# Swaps in a minibinder against an archease domain-containing protein

The target is an archease domain-containing protein.

Target sequence: MSSWVFPTTADVGIRTFSQSLKGLIEETTAGIQHYQILKSDNPENNPPRSTGTWAVPTGGDMERGLVRWLEEVLYRGYGEGQWLVDSSISISEEYVTGHVTWVDSDLVEREIEVKAITMHELILMEVEDGEVVLGEHHGVPDFEGPGWMSQVILDI

Starting binder: DEEEIRRLERQLRIYEIVLMIAIANLEHALRNAPGDPARIEFPYSFVVEMYEAVREQLAEIERARQ

Structures and outcomes alike are computed rather than measured, with each swap's effect inferred from a predicted interface.

## Round 1: I14T and N25G

Predicted binding after I14T and N25G is much weaker than for the reference, the best design so far and at present the starting one. In the binder's first helix, I14 rests against target P7, A10, D11 and V12, while N25 touches target M1. The variant has no reliable pose. Threonine offers less nonpolar surface and glycine can loosen a helix, so either may be responsible.

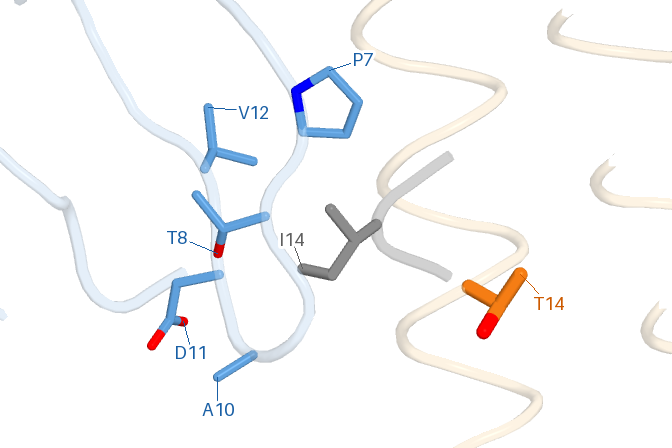
I14T, laid onto the earlier pose near target P7, A10, D11 and V12, with the old side chain gray, the new one orange and target residues blue. These views use one predicted model apiece and draw its polar contacts as dashes; only those that persist from model to model count as bonds in the text.

## Round 2: I21T and M50Y

The I21T and M50Y variant is predicted to bind far more weakly than the reference. Binder I21 sits among target V5, Y35, L38 and I112, and M50, in the second helix, meets target P7. No dependable placement emerges. A hydroxyl probably suits that greasy cluster poorly, though the stiff tyrosine could also interfere.

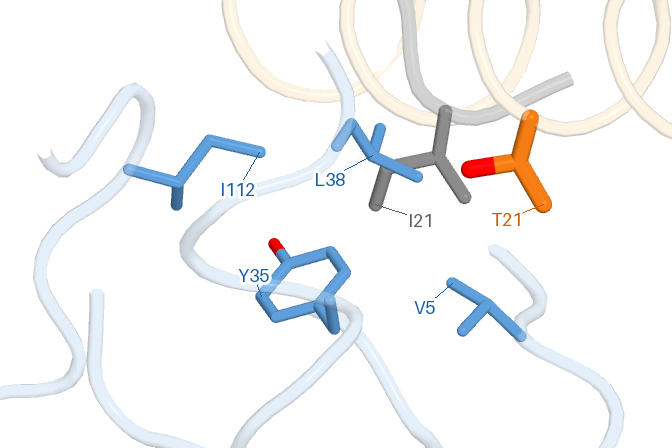
I21T with target V5, Y35, L38 and I112.

## Round 3: Q11Y and V18F

Q11Y with V18F greatly destabilizes the modelled complex. Binder Q11 hydrogen-bonds to the backbone of target T8, and V18 fits against target F6, P7 and V12. Tyrosine may lose that bond and phenylalanine may crowd the valine's space, but the pose is too uncertain to tell.

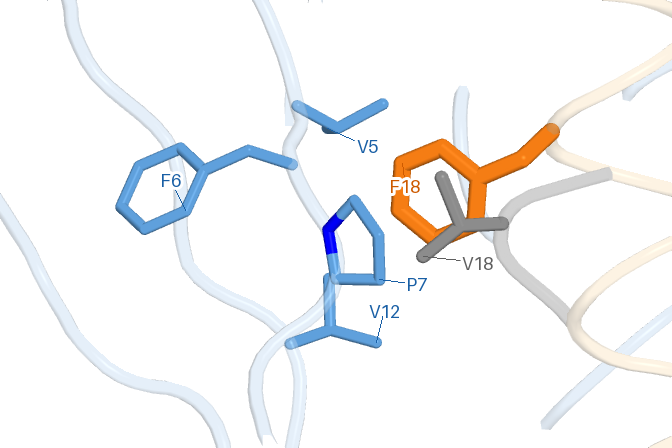
V18F with target V5, F6, P7 and V12.

## Round 4: Y15H and F46D

When Y15H and F46D enter the reference, predicted binding is sharply weakened. Binder Y15 lies against target P7, and F46 against the target loop at H138 and G139. The variant finds no convincing position. Replacing a contacting ring with a small charged group is plausibly costly, although the histidine may contribute.

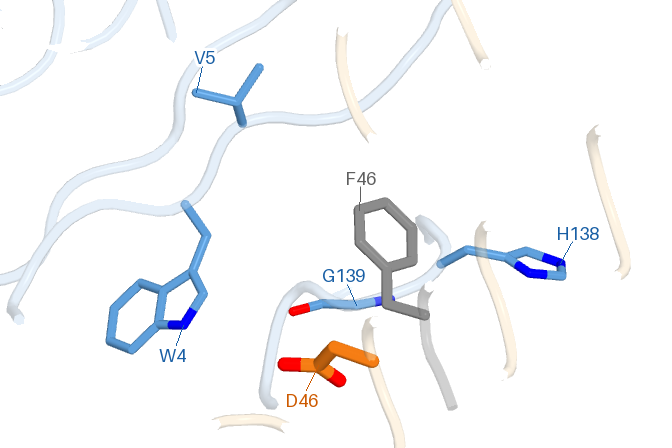
F46D with target W4, V5, H138 and G139.

## Round 5: I17V, I21V and H28F

The predicted binding verdict on I17V, I21V and H28F is much worse. Binder I17 touches target I112 and I156, I21 occupies the neighboring hydrophobic cluster, and H28 has no steady partner. Shortening both isoleucines may leave the helix face underfilled, but there is no trustworthy pose to check. The starting design remains the reference.

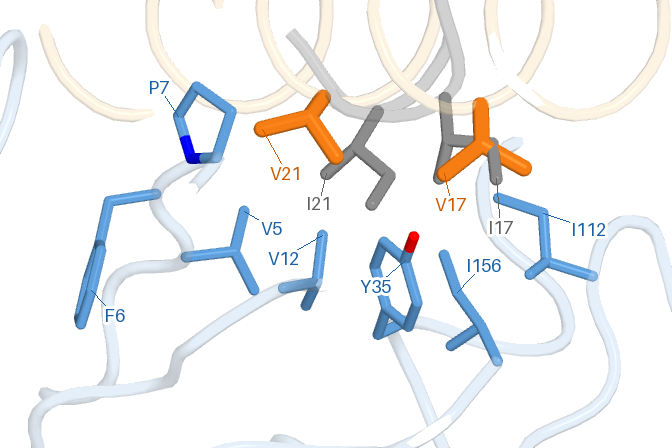
I21V and I17V with target V5, V12, Y35, I112 and I156.

## Round 6: I17V, S45D and E49Y

Predicted binding after I17V, S45D and E49Y is much stronger. Binder V17 keeps the contacts with target I112 and I156, and position 45 has no lasting target contact before or after. Y49 gives up the glutamate's hydrogen bond to target H138 but still lies against it, while binder F42 gains target V140.

An aromatic ring may suit this loop better, though no swap is isolated. V17 is evidently tolerable, which points to I21V or H28F in the previous round. All three swaps carry forward.

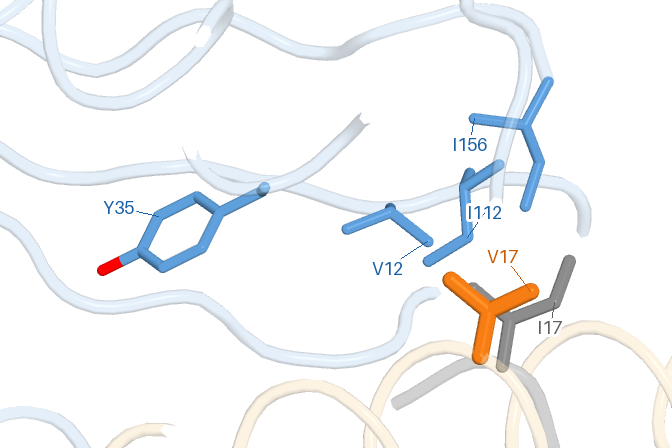
I17V with target V12, Y35, I112 and I156.

## Round 7: P43I and L58E

The P43I and L58E variant is expected to bind more strongly than the reference. Neither original residue holds a steady target contact. Binder I43 now grazes target W4, while E58 stays out of the interface. Elsewhere, binder R39 gains a hydrogen bond to the backbone of target M1, and V18 loses target F6. Removing a proline may let the second helix settle beside the target's N-terminus. Both swaps join the reference.

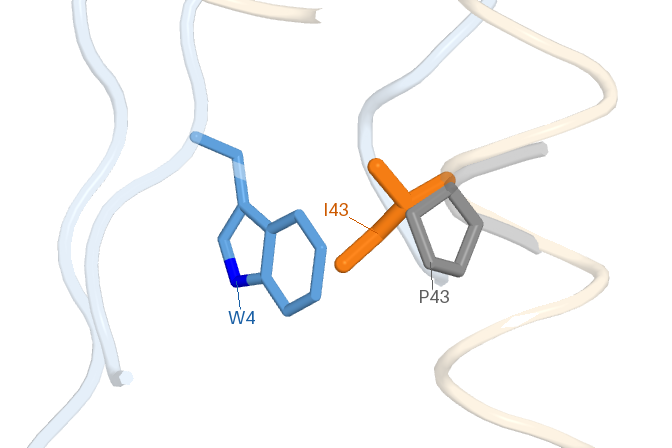
P43I with target W4.

## Round 8: A24Y and N25Q

A24Y with N25Q stabilizes the predicted complex. Binder A24 reaches only target L38, whereas Y24 also covers target M1 and Y35. N25 only brushes the target, but the longer Q25 hydrogen-bonds to the target's S3 backbone and to Y35. Binder I43 and F46 also settle onto target W4 and V5 respectively, although I21 loses target L38.

The extra reach plausibly ties the target's N-terminal strand and its Y35 helix to the same stretch of binder. Both swaps are kept.

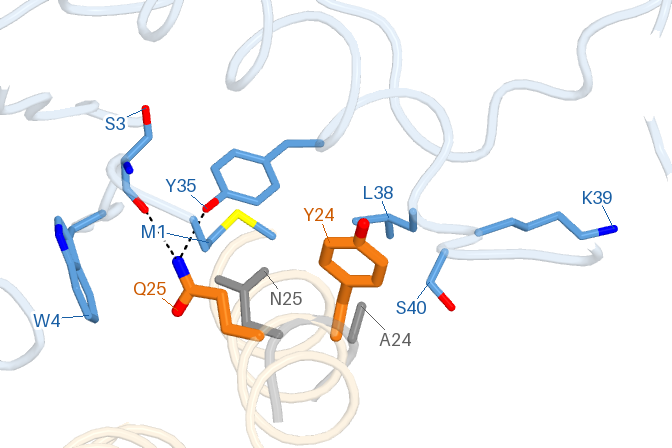
A24Y and N25Q with target M1, S3, W4, Y35 and L38.

## Round 9: Y24T and F46L

With Y24T and F46L introduced, modelled binding is greatly weakened. Binder T24 keeps target L38 but loses M1 and Y35. L46 stays on target H138 and G139 but no longer reaches V5. Each swap trades a broad ring for a smaller group, probably leaving target surface uncovered at both sites.

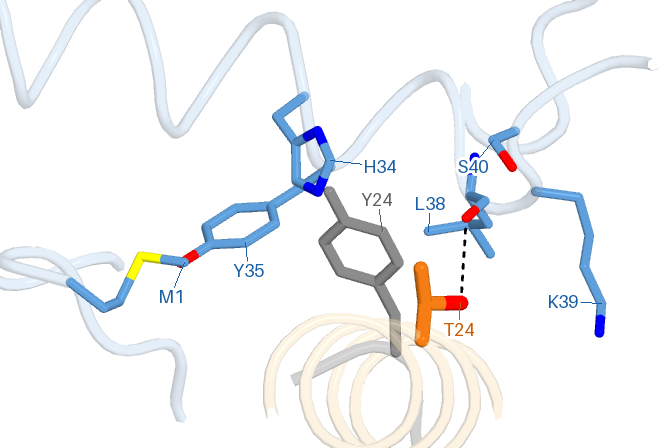
Y24T with target M1, H34, Y35 and L38.

## Round 10: R10D and I14G

The computed binding verdict on R10D and I14G is far worse. Binder position 10 only skims target A10, as either arginine or aspartate. G14 loses the isoleucine's packing on target P7, A10 and D11, and hardly reaches V12. An emptied pocket and a more flexible helix are likely causes, though D10 also brings negative charge toward the target's D11 loop.

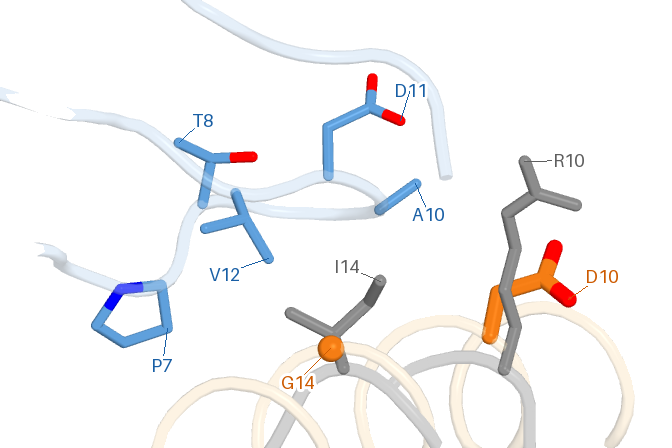
I14G and R10D with target P7, T8, A10, D11 and V12.

## Round 11: I21W and R31T

Predicted binding after I21W and R31T is weaker. Binder W21 keeps target V5 and Y35 and adds M1, W4 and L38, but leaves I112. Binder Y24 meanwhile loses target M1 and Y35, and position 31 has no steady contact either way. The bulky indole seems to gain its contacts at a neighbor's expense.

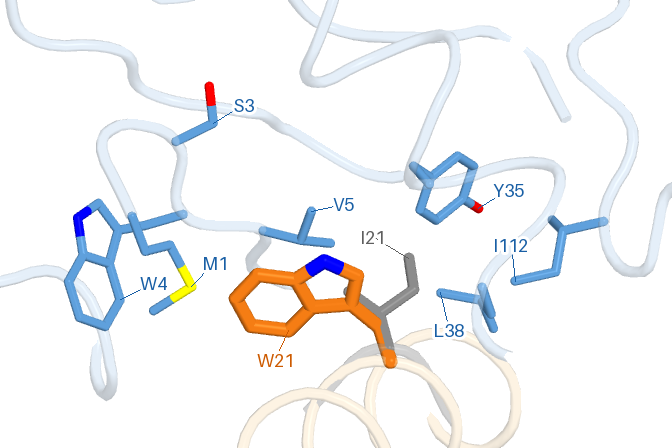
I21W with target M1, W4, V5, Y35, L38 and I112.

## Round 12: Y24R and R31M

The Y24R and R31M variant is predicted to bind less strongly than the reference. Binder R24 keeps target L38, hydrogen-bonds to the backbone of target Y35 and I37, and forms a salt bridge with target E111. It gives up the ring's packing on target M1 and Y35, while M31 makes no lasting contact. Polar bonds compete with water and may not repay the lost nonpolar cover.

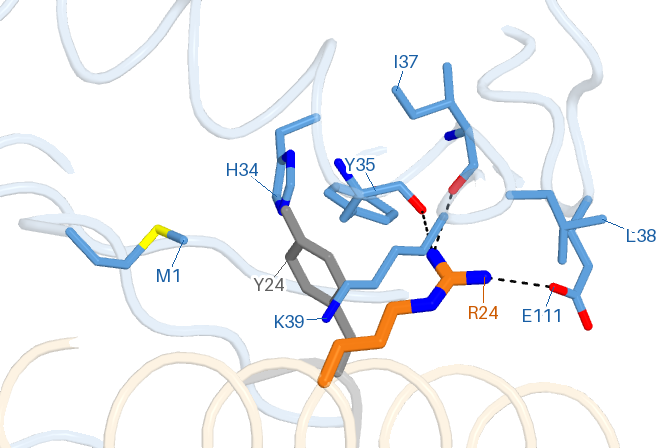
Y24R with target M1, Y35, I37, L38 and E111.

## Round 13: V17Y and M50I

V17Y with M50I destabilizes the modelled complex. Binder V17 now touches just target I112, whereas Y17 adds V12, I156 and a hydrogen bond to the target's Y35 backbone. I50 keeps the methionine's contact with target P7. However, binder I14 loses target V12, and Q25 stops packing on target Y35. The large ring may unseat its neighbors, though M50I could share the cost.

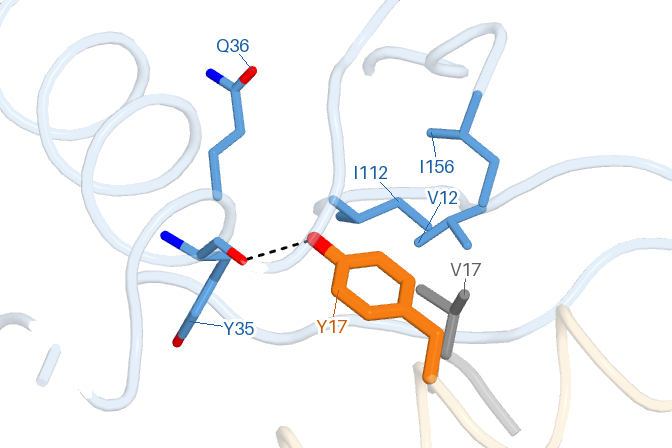
V17Y with target V12, Y35, I112 and I156.

## Round 14: Y24T, Q25M and F42M

When Y24T, Q25M and F42M are introduced, predicted binding is weakened. Binder T24 only grazes target H34 and L38. M25 touches target W4 but lacks the glutamine's hydrogen bonds to S3 and Y35. M42 retains target P141, while the phenylalanine also covers W4, G139 and V140. All three sites give something up, so the loss cannot be assigned to one.

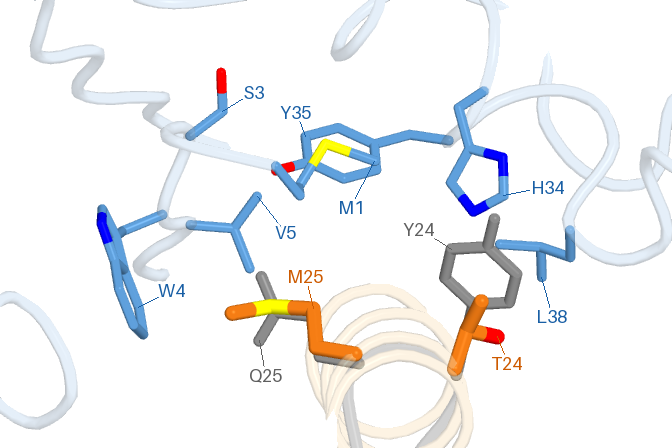
Q25M and Y24T with target M1, S3, W4, H34, Y35 and L38.

## Round 15: Q11A, Y24F and R39D

The predicted binding verdict on Q11A, Y24F and R39D is worse. Binder A11 cannot hydrogen-bond to the target's T8 backbone. F24 holds target Y35 and L38 but exchanges M1 for K39. D39 loses both the arginine's bond to the target's M1 backbone and its packing on W4. With those polar anchors gone too, this round says little about the tyrosine hydroxyl itself.

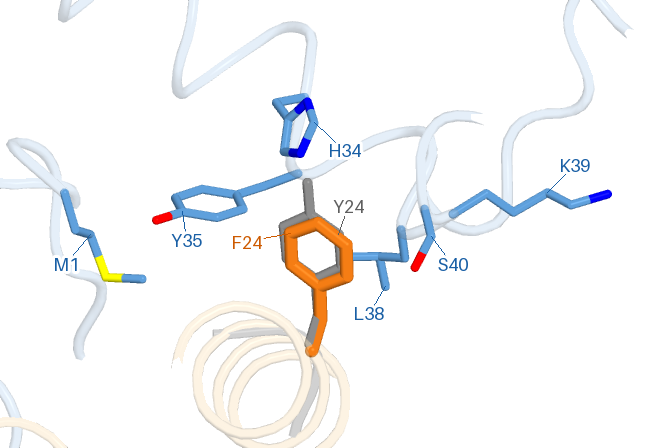
Y24F with target M1, Y35, L38 and K39.

## Round 16: Q11Y and I21V

Predicted binding after Q11Y and I21V is much weaker. Binder Y11 still rests on target T9 but loses the bond to the T8 backbone. V21 exchanges target I112 for L38, and binder Y24 slips off target M1 and Y35. Both swaps appear in earlier large losses, so both are suspect, though neither is tested alone.

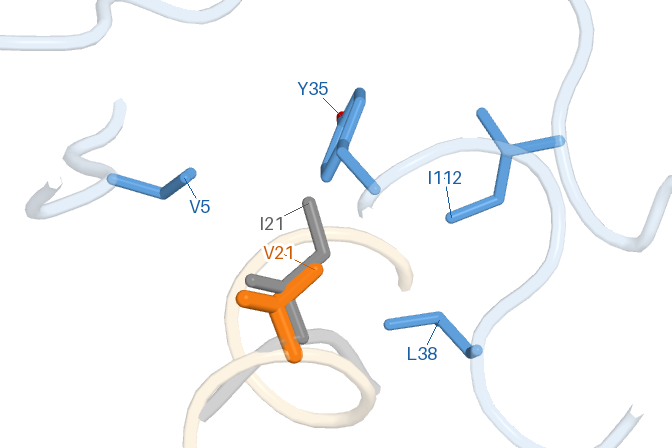
I21V with target V5, Y35, L38 and I112.

## Round 17: R13N and F46Y

The R13N and F46Y variant is predicted to bind about as well as the reference. Binder N13 removes a positive charge close to target K115 and makes no steady contact. Y46 stays on target H138 and G139, and replaces packing on V5 with a hydrogen bond to its backbone. Both changes look chemically reasonable, and the contacts do not explain the lack of gain. Neither is kept.

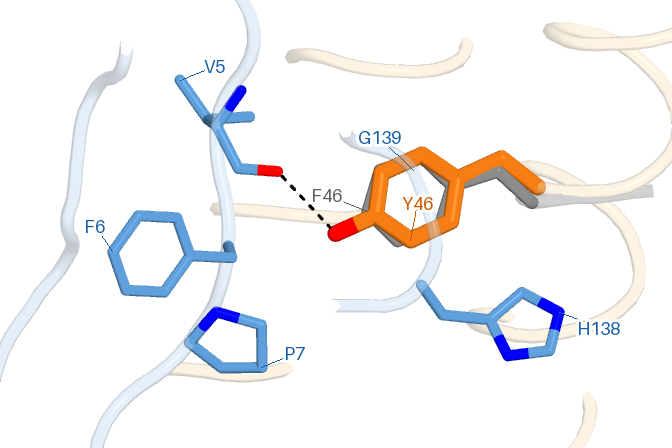
F46Y with target V5, H138 and G139.

## Round 18: Q11H and I21L

Q11H with I21L destabilizes the predicted complex. Binder H11 hydrogen-bonds to the backbone of target T9 instead of T8. L21 keeps target V5, Y35 and I112 and adds L38, while binder I14 loses target V12. Altered bond geometry or leucine's different branching may matter, but the contacts offer no clear cause.

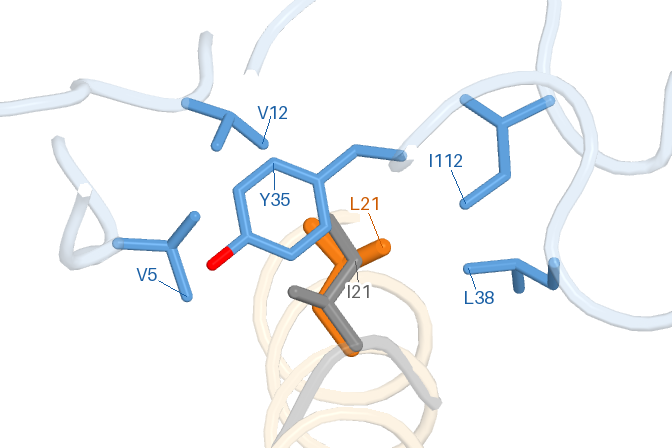
I21L with target V5, V12, Y35, L38 and I112.

## The final design

The best design comes from round 8 and carries I17V, A24Y, N25Q, P43I, S45D, E49Y and L58E. It has a confidently modelled interface and is predicted to bind far better than the start.

Final binder: DEEEIRRLERQLRIYEVVLMIAIYQLEHALRNAPGDPARIEFIYDFVVYMYEAVREQEAEIERARQ

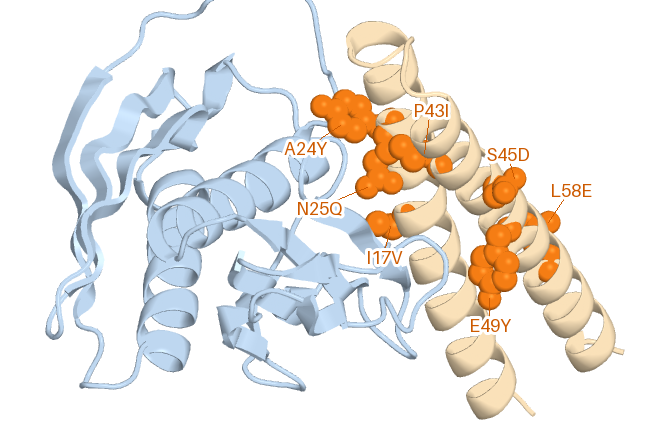
The whole final complex, with the target pale blue, the binder pale orange and side chains that differ from the start as orange spheres.

## What this target wants

On the binder's first helix, the predictions favor branched nonpolar side chains: I14 and V18 against target P7 and V12, V17 against target I112, and I21 among target V5, Y35 and I112. Every variant that changes position 14 or 21 fares worse. Flanking this core, they favor Q11 bonded to the target's T8 backbone, a tyrosine at 24 covering target M1, Y35 and L38, and Q25 reaching target S3 and Y35.

On the second helix, they favor aromatic rings at 42, 46 and 49 along the target loop from H138 to P141, with phenylalanine or tyrosine apparently acceptable at 46. Binder R39 and I43 hold the target's N-terminus at M1 and W4.

The predictions argue against glycine or threonine in the core, large rings at 17, 18 or 21, small replacements for the contacting aromatics, and added contacts that displace a neighbor's. Because swaps always come in groups, each preference for a single position remains an inference.